Engineer: The target is the bacterial small ribosomal subunit protein uS17: MERGQRKVRIGTVVSNKMQKTIVVAVEDKFRHPLYGKIVKRTKKYKVHDENNICNVGDVVKIMETRPLSKEKRWRLVEVIKKAE

The starting nanobody, numbered sequentially like the target, is: QVQLVESGGGLVQPGGSLRLSCAASGFTFSDYLVNWYRQVPGQGLEWVTSIFTSGTTYYADSVKGRFTVSRDNPKSTVSLQMNSLKPEDTGVYYCMAIDPDYPRKYHWGQGTQVTVSS

In silico complex, binder last:
């Protein structure tokens, strides 16, 4: 049962070479533990794409989910913009 | 009024270089992820490169090592340096800006033509 803070992110698909899995580059914000200011870092996430609908270059919305595998903690919510 | 305008396209020989520019106005450019895409007529858009607000970059395999994207936030511009151009690089190049915190706010340029031909 989903409860609490499921994170949602926007990013660009940078790889789709795996079945039902895309790699999405995302820029995260977090509060620096020592300095207290907001900092930005980019990360790549393995994201579940059940129907293999994403192409490289698509801008997508992804959501944090319970682990689907060892490395897959995100799923595709929506394609914001198809690269075509 | 929000605007993105691409420039710098043209005709070049194979092996040549071009530098494209994407100039923004009407929004806080430093908050935007910028993607470059290219299109051959009658086909969909092909992703070329992304530059994030931090300056981190990603490239399509087809252009990696030949293209370099950079941004100048004080001037509200992103540049795409294209070296070792091939006929396959021909197309209309578009920049697109999106704020990852407000994903309904994205903006497209009108495109600039790049032609690589003898």

Analyst: All structures and binding effects here are computed, and none has been tested by experiment.

Engineer: The first step makes F52P, T53S and D101T in the binder. In CDR2, F52 rests on target A25, V26 and E27, and T53 hydrogen-bonds to target E27 and K40. CDR3's D101 pairs with target K29. What happens?

Analyst: Predicted binding is far weaker, with no reliable placement on the target. Losing an aromatic face and a salt bridge could both hurt. The starting design remains the incumbent.

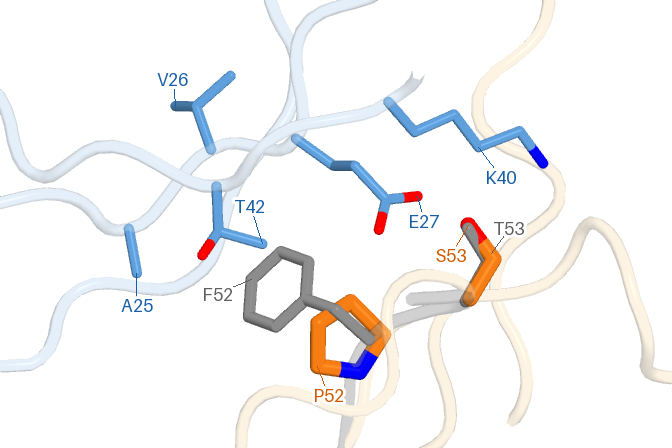
F52P and T53S are overlaid on the earlier pose near target A25, E27 and K40, with old side chains gray, new ones orange and target residues blue. The close-ups each come from a single predicted structure, whose polar contacts are dashed; the text follows the consensus of the predictions, so the two can differ.

Engineer: What about T53Y with S54R? Both original residues hydrogen-bond to target E27.

Analyst: The variant comes out far behind in the prediction and finds no convincing pose. These bulky side chains probably crowd a close polar contact.

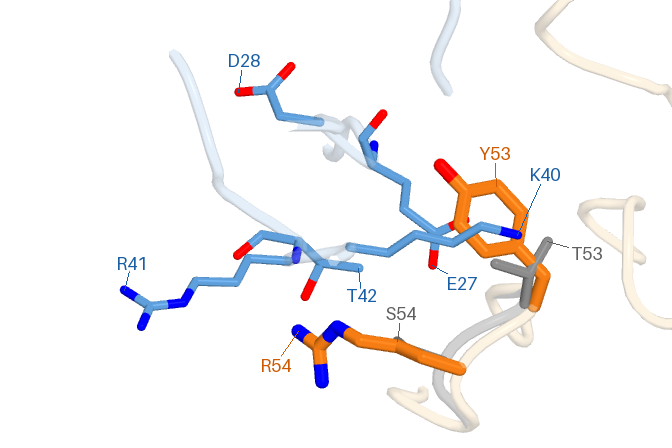
T53Y and S54R are overlaid on the earlier pose near target E27, K40 and R41.

Engineer: Next come T53S, T56N and Y58F, all in CDR2. T53 bonds to target E27 and K40, T56 touches T42, and Y58 covers V14, A25 and K44.

Analyst: Predicted binding is stronger, making this the incumbent. S53 keeps the hydrogen bonds, N56 adds one to target T42, and F58 reaches T42 too. Framework L45 also meets target E84. Phenylalanine may suit this partly nonpolar patch, but no substitution earns the credit alone.

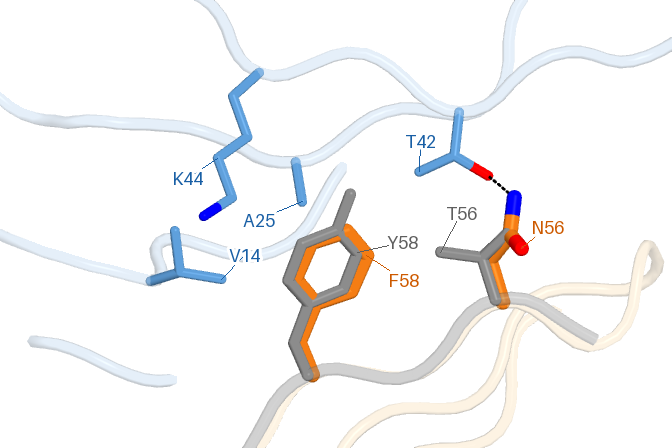
Y58F and T56N are shown with target V14, A25, T42 and K44.

Engineer: And S54G with Y102D? S54 bonds to target E27 through backbone and side chain, while CDR3's Y102 has no lasting contact.

Analyst: The pair comes out ahead in the prediction and is carried forward. G54 keeps the backbone bond, and D102 stays off the target. Binder Y106 trades packing on target I80 for a hydrogen bond to K81. Binder R104 loses a salt bridge to target E78 but escapes the like charge of K61. That relief, or an easier turn at glycine, may help.

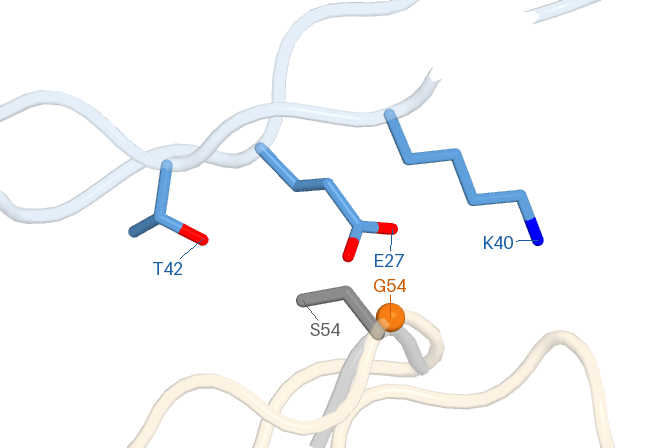
S54G is shown with target E27, K40 and T42.

Engineer: Then N35V and S53L? CDR1's N35 hydrogen-bonds to target T12, and S53 to E27 and K40.

Analyst: Much weaker binding is predicted. V35 only grazes target V59, and L53 leans on K40, retaining just its backbone bond to E27. Binder D31 also loses a salt bridge to K40. New contacts elsewhere apparently cannot offset the lost polar ones.

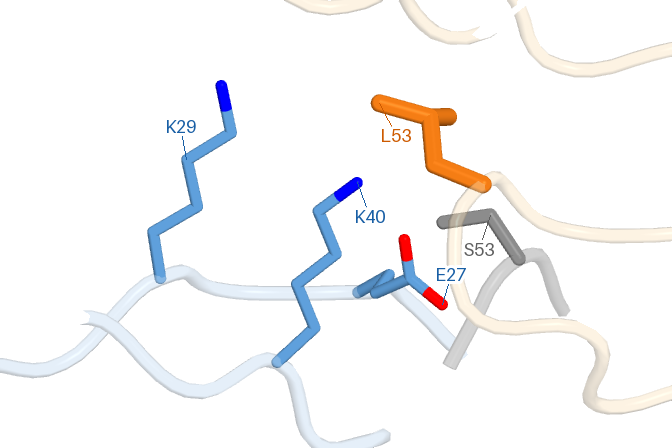
S53L is shown with target E27, K29 and K40.

Engineer: How does Y106L fare alone? This CDR3 tyrosine lies against target K81 and hydrogen-bonds to it.

Analyst: It comes out behind in the prediction. Leucine still touches K81 but has no hydroxyl to bond with. Binder N35 and W47 also lose contact with target T12, suggesting a wider shift.

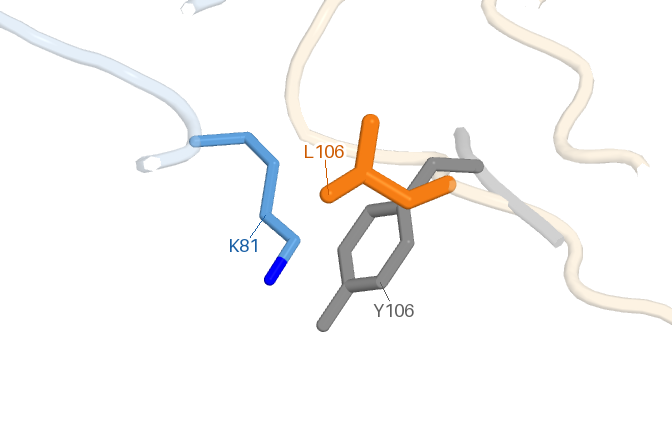
Y106L is shown with target K81.

Engineer: Take F52N, D101F and Y106T. F52 covers target A25 through E27 and T42, D101 pairs with K29, and Y106 bonds to K81.

Analyst: Predicted binding is far weaker, and no dependable pose emerges. As in the first step, the ring at 52 and charge at 101 go together, so their likely costs cannot be separated.

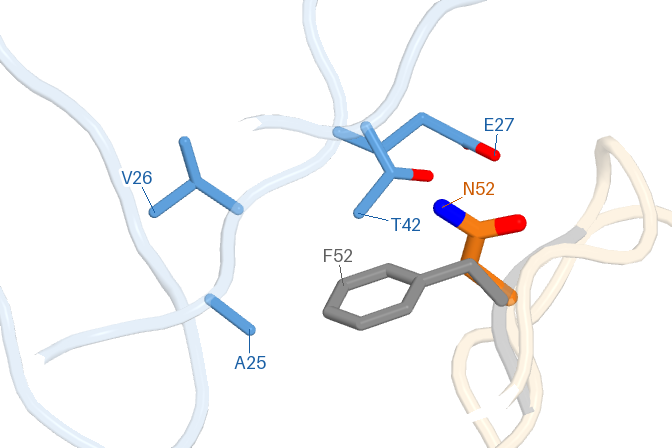
F52N is overlaid on the earlier pose near target A25, V26, E27 and T42.

Engineer: What of S53Q and G54P? Both existing residues bond to target E27 through their backbones, and serine's hydroxyl bonds to E27 and K40.

Analyst: They come out far behind in the prediction, without a settled pose. Proline lacks a backbone hydrogen to donate, and glutamine may be too long here.

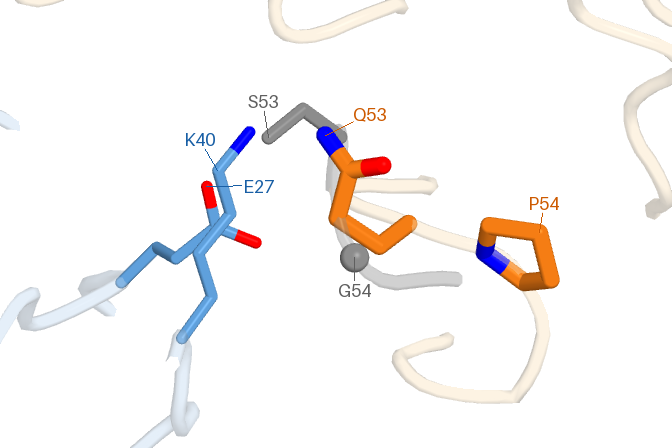
S53Q and G54P are overlaid on the earlier pose near target E27 and K40.

Engineer: Now N56G, at the residue that touches and hydrogen-bonds to target T42?

Analyst: Predicted binding is stronger, and this becomes the incumbent. G56 only brushes T42, so the contacts do not explain the gain. Glycine may let CDR2 adopt a less strained shape.

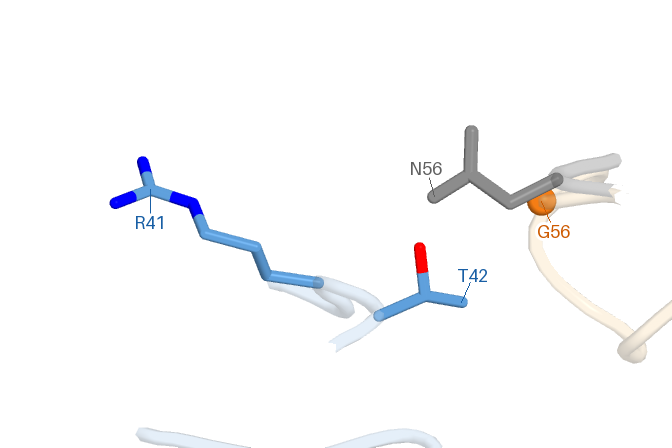
N56G is shown with target R41 and T42.

Engineer: Consider F52E, S53D and G56D. F52 lies over target A25 through E27, S53 bonds to E27 and K40, and G56 skims T42.

Analyst: The prediction puts this far behind, with no trustworthy pose. Although uS17 is rich in basic residues, these acids would cluster near its E27, probably repelling it while sacrificing the ring's packing.

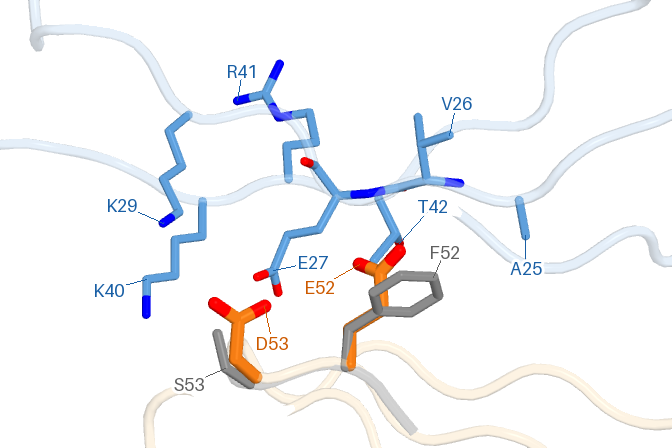
F52E and S53D are overlaid on the earlier pose near target E27, K29 and K40.

Engineer: How about F58V, I98M and P103W? F58 contacts target A25, T42 and K44. In CDR3, I98 grazes V59 and I80, while P103 sits on I10 and I80.

Analyst: Predicted binding is much weaker. V58 reaches only target V14, M98 rests on V59, and W103 keeps proline's partners. Binder N35 and Y37 lose their hydrogen bonds to target T12 and G57. A smaller 58 and bulkier CDR3 may unseat the binder.

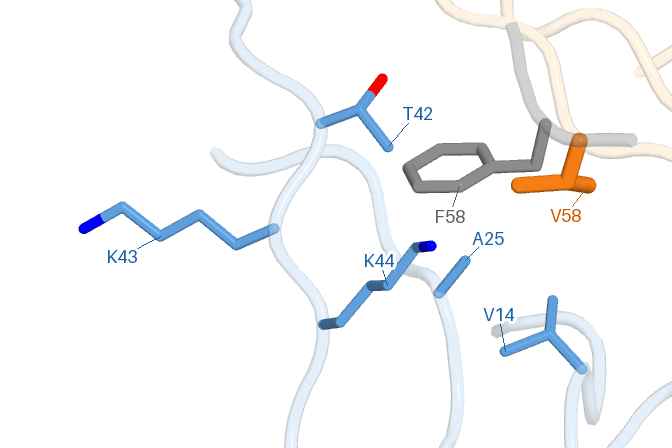
F58V is shown with target V14, A25, T42 and K44.

Engineer: What does Y106L do on this incumbent, where Y106 only brushes target K81?

Analyst: Predicted binding is essentially unchanged, so the incumbent stays. Leucine brushes K81 too. Unlike before, tyrosine has no hydrogen bond to lose, which may explain the difference.

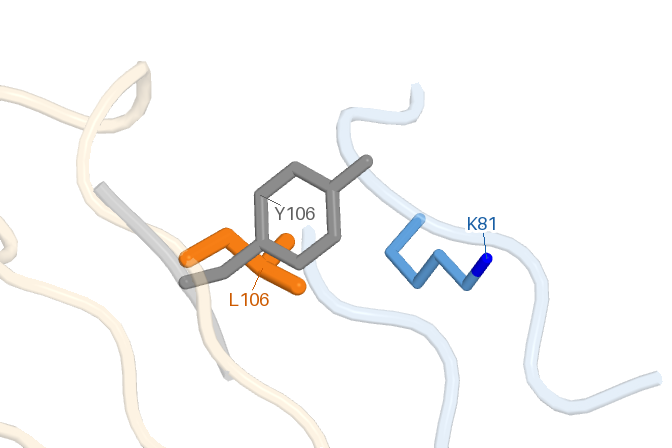
Y106L is shown beside target K81.

Engineer: And Y106L with D31N? Y106 grazes target K81, and CDR1's D31 grazes K40.

Analyst: They come out level in the prediction and are not kept. N31 skims K40, and L106 skims I80 and K81. Both positions seem peripheral now.

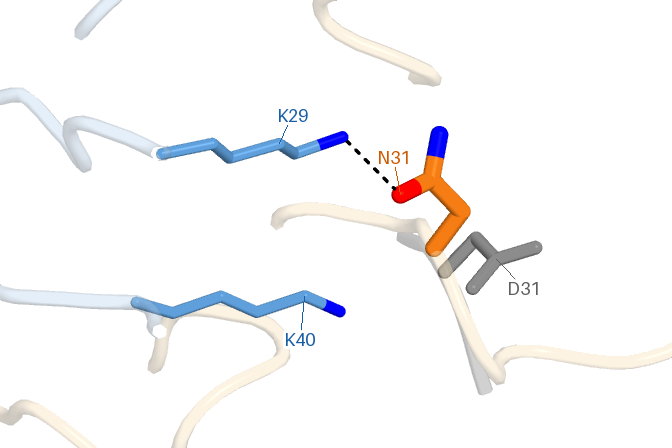
D31N is shown with target K29 and K40.

Engineer: Suppose Y106L comes with N35D and S50D. Y106 lightly touches target K81, N35 bonds to T12, and CDR2's S50 grazes T12.

Analyst: Binding is predicted to be far weaker, with no credible pose. Y106L alone is neutral here, which implicates the aspartates. Burying neighboring negative charges against an uncharged surface is probably costly.

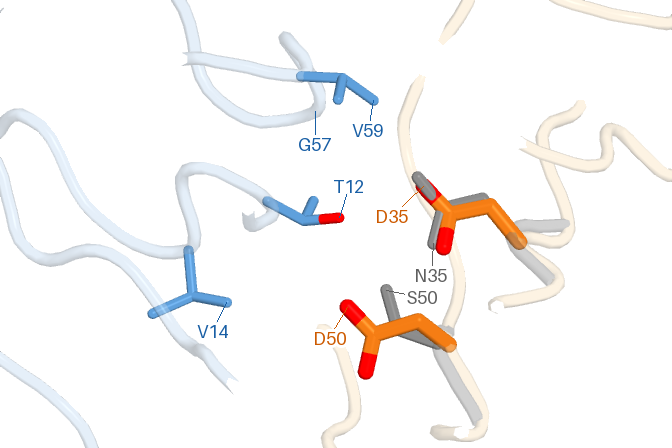
N35D and S50D are overlaid on the earlier pose near target T12, V14, G57 and V59.

Engineer: What about K105S, at a CDR3 residue with no lasting target contact?

Analyst: The prediction shows no real change, and the incumbent stands. Serine also stays clear of the target, so this side chain probably matters little.

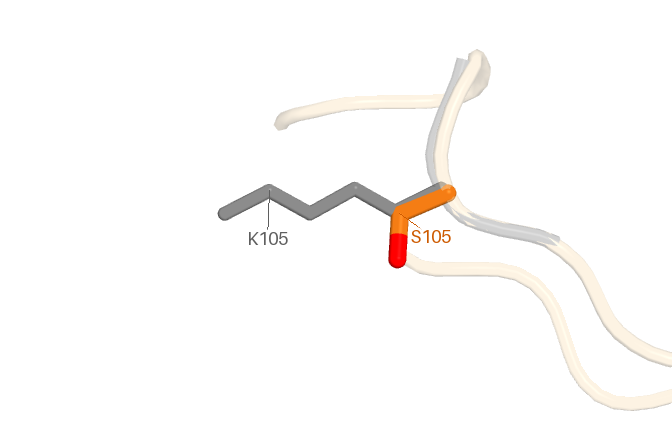
K105S is shown with no target residue near enough to draw.

Engineer: S53T and F58Y restore two starting residues. S53 bonds to target E27 and K40, and F58 lies on A25, T42 and K44. What follows?

Analyst: The pair comes out behind in the prediction. T53 keeps the bonds, while Y58 adds contact with target V14 and a hydrogen bond to T42. The contacts do not explain the loss, though it agrees with the third step.

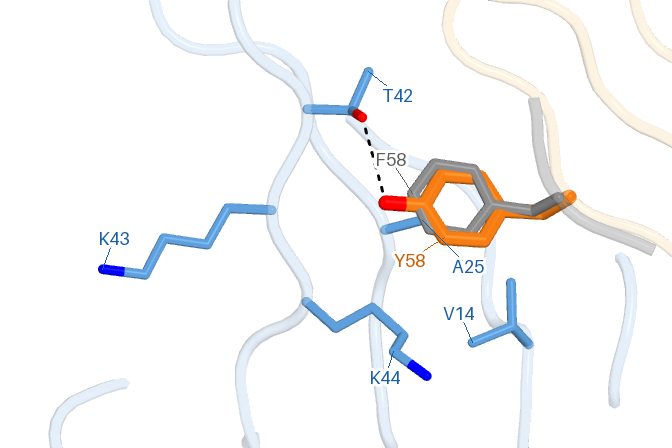
F58Y is shown with target V14, A25, T42 and K44.

Engineer: And M96Q, at the base of CDR3, where methionine lightly touches target V59?

Analyst: Predicted binding is weaker. Q96 grazes target V59 and K81. Its polar amide may suit valine's neighborhood less well than methionine does.

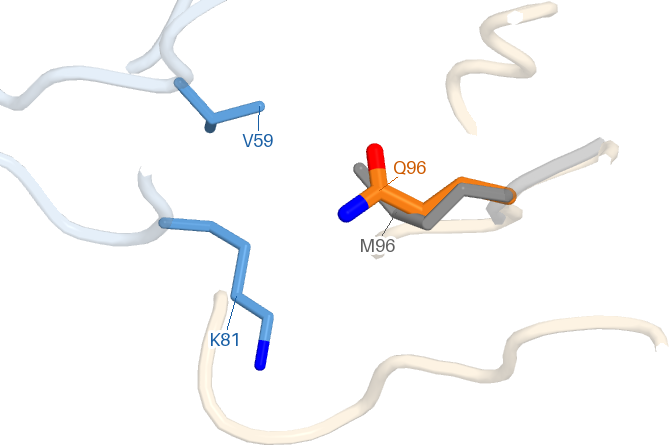
M96Q is shown with target V59 and K81.

Engineer: Then L33F with F52I? CDR1's L33 skims target T12, and F52 spans A25 through E27 and T42.

Analyst: This comes out far behind in the prediction, with no reliable pose. Isoleucine may lack the ring's flat reach, or F33 may crowd the interface.

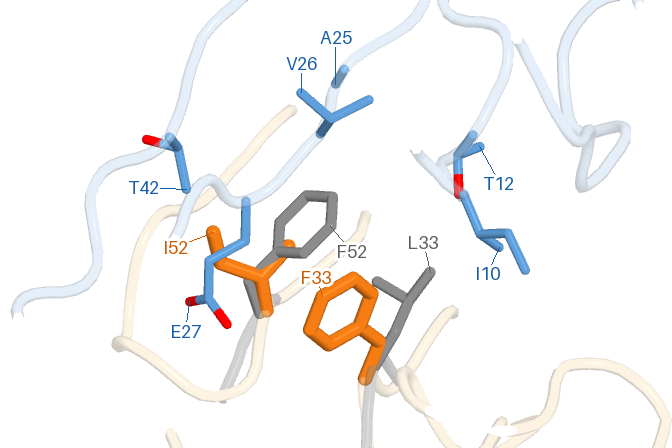
F52I and L33F are overlaid on the earlier pose near target T12, A25, E27 and T42.

Engineer: What about D31E and S53N? D31 grazes target K40, and S53 bonds to E27 and K40.

Analyst: Predicted binding is much weaker. E31 has no steady contact, and N53 merely brushes E27 and K40, with its hydrogen bonds gone. Being polar is apparently not enough at 53.

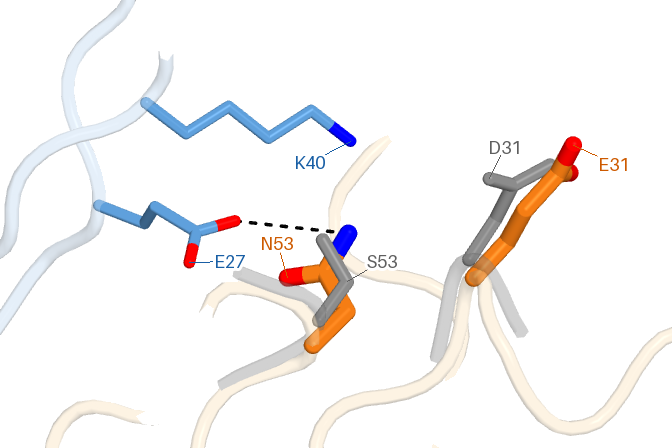
S53N and D31E are shown with target E27 and K40.

Engineer: Which design is best overall?

Analyst: The incumbent from the ninth step, with T53S, S54G, T56G, Y58F and Y102D. Its predicted binding is far stronger than the start's, and its modeled interface is confident. Its sequence is: QVQLVESGGGLVQPGGSLRLSCAASGFTFSDYLVNWYRQVPGQGLEWVTSIFSGGGTFYADSVKGRFTVSRDNPKSTVSLQMNSLKPEDTGVYYCMAIDPDDPRKYHWGQGTQVTVSS

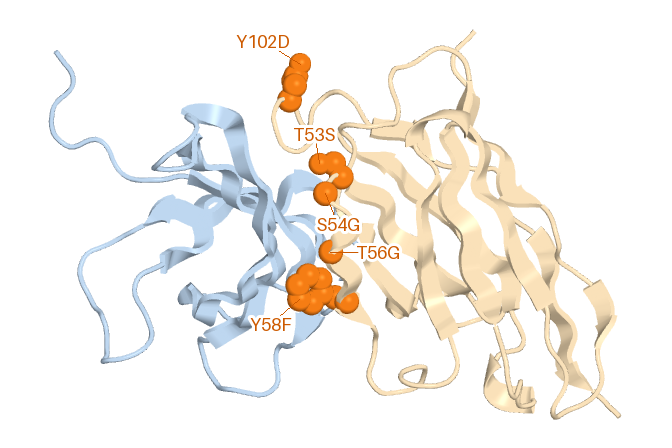
The final complex shows the target in pale blue, the binder in pale orange and side chains that differ from the start as orange spheres.

Engineer: What does this target want from a binder?

Analyst: The predictions favor a compact CDR2, with serine at 53 bonding to target E27 and K40, and glycines at 54 and 56. Around these, they favor phenylalanines at 52 and 58, covering the strands near target A25 and T42.

The best design also keeps N35 bonded to target T12, D101 paired with K29, and P103 on I10 and I80, though none is varied alone. Its framework Y37, L45 and W47, never substituted, cover target V14, G57, A83 and their neighbors. Binder 31 and 105 look tolerant, as does 106 when it makes no hydrogen bond.

The predictions argue against large side chains at 53, proline at 54, losing either aromatic ring, glutamine at 96, and clustered acids facing target E27 or T12. Most of those warnings rest on combined substitutions. An extra hydrogen bond does not by itself mean stronger predicted binding.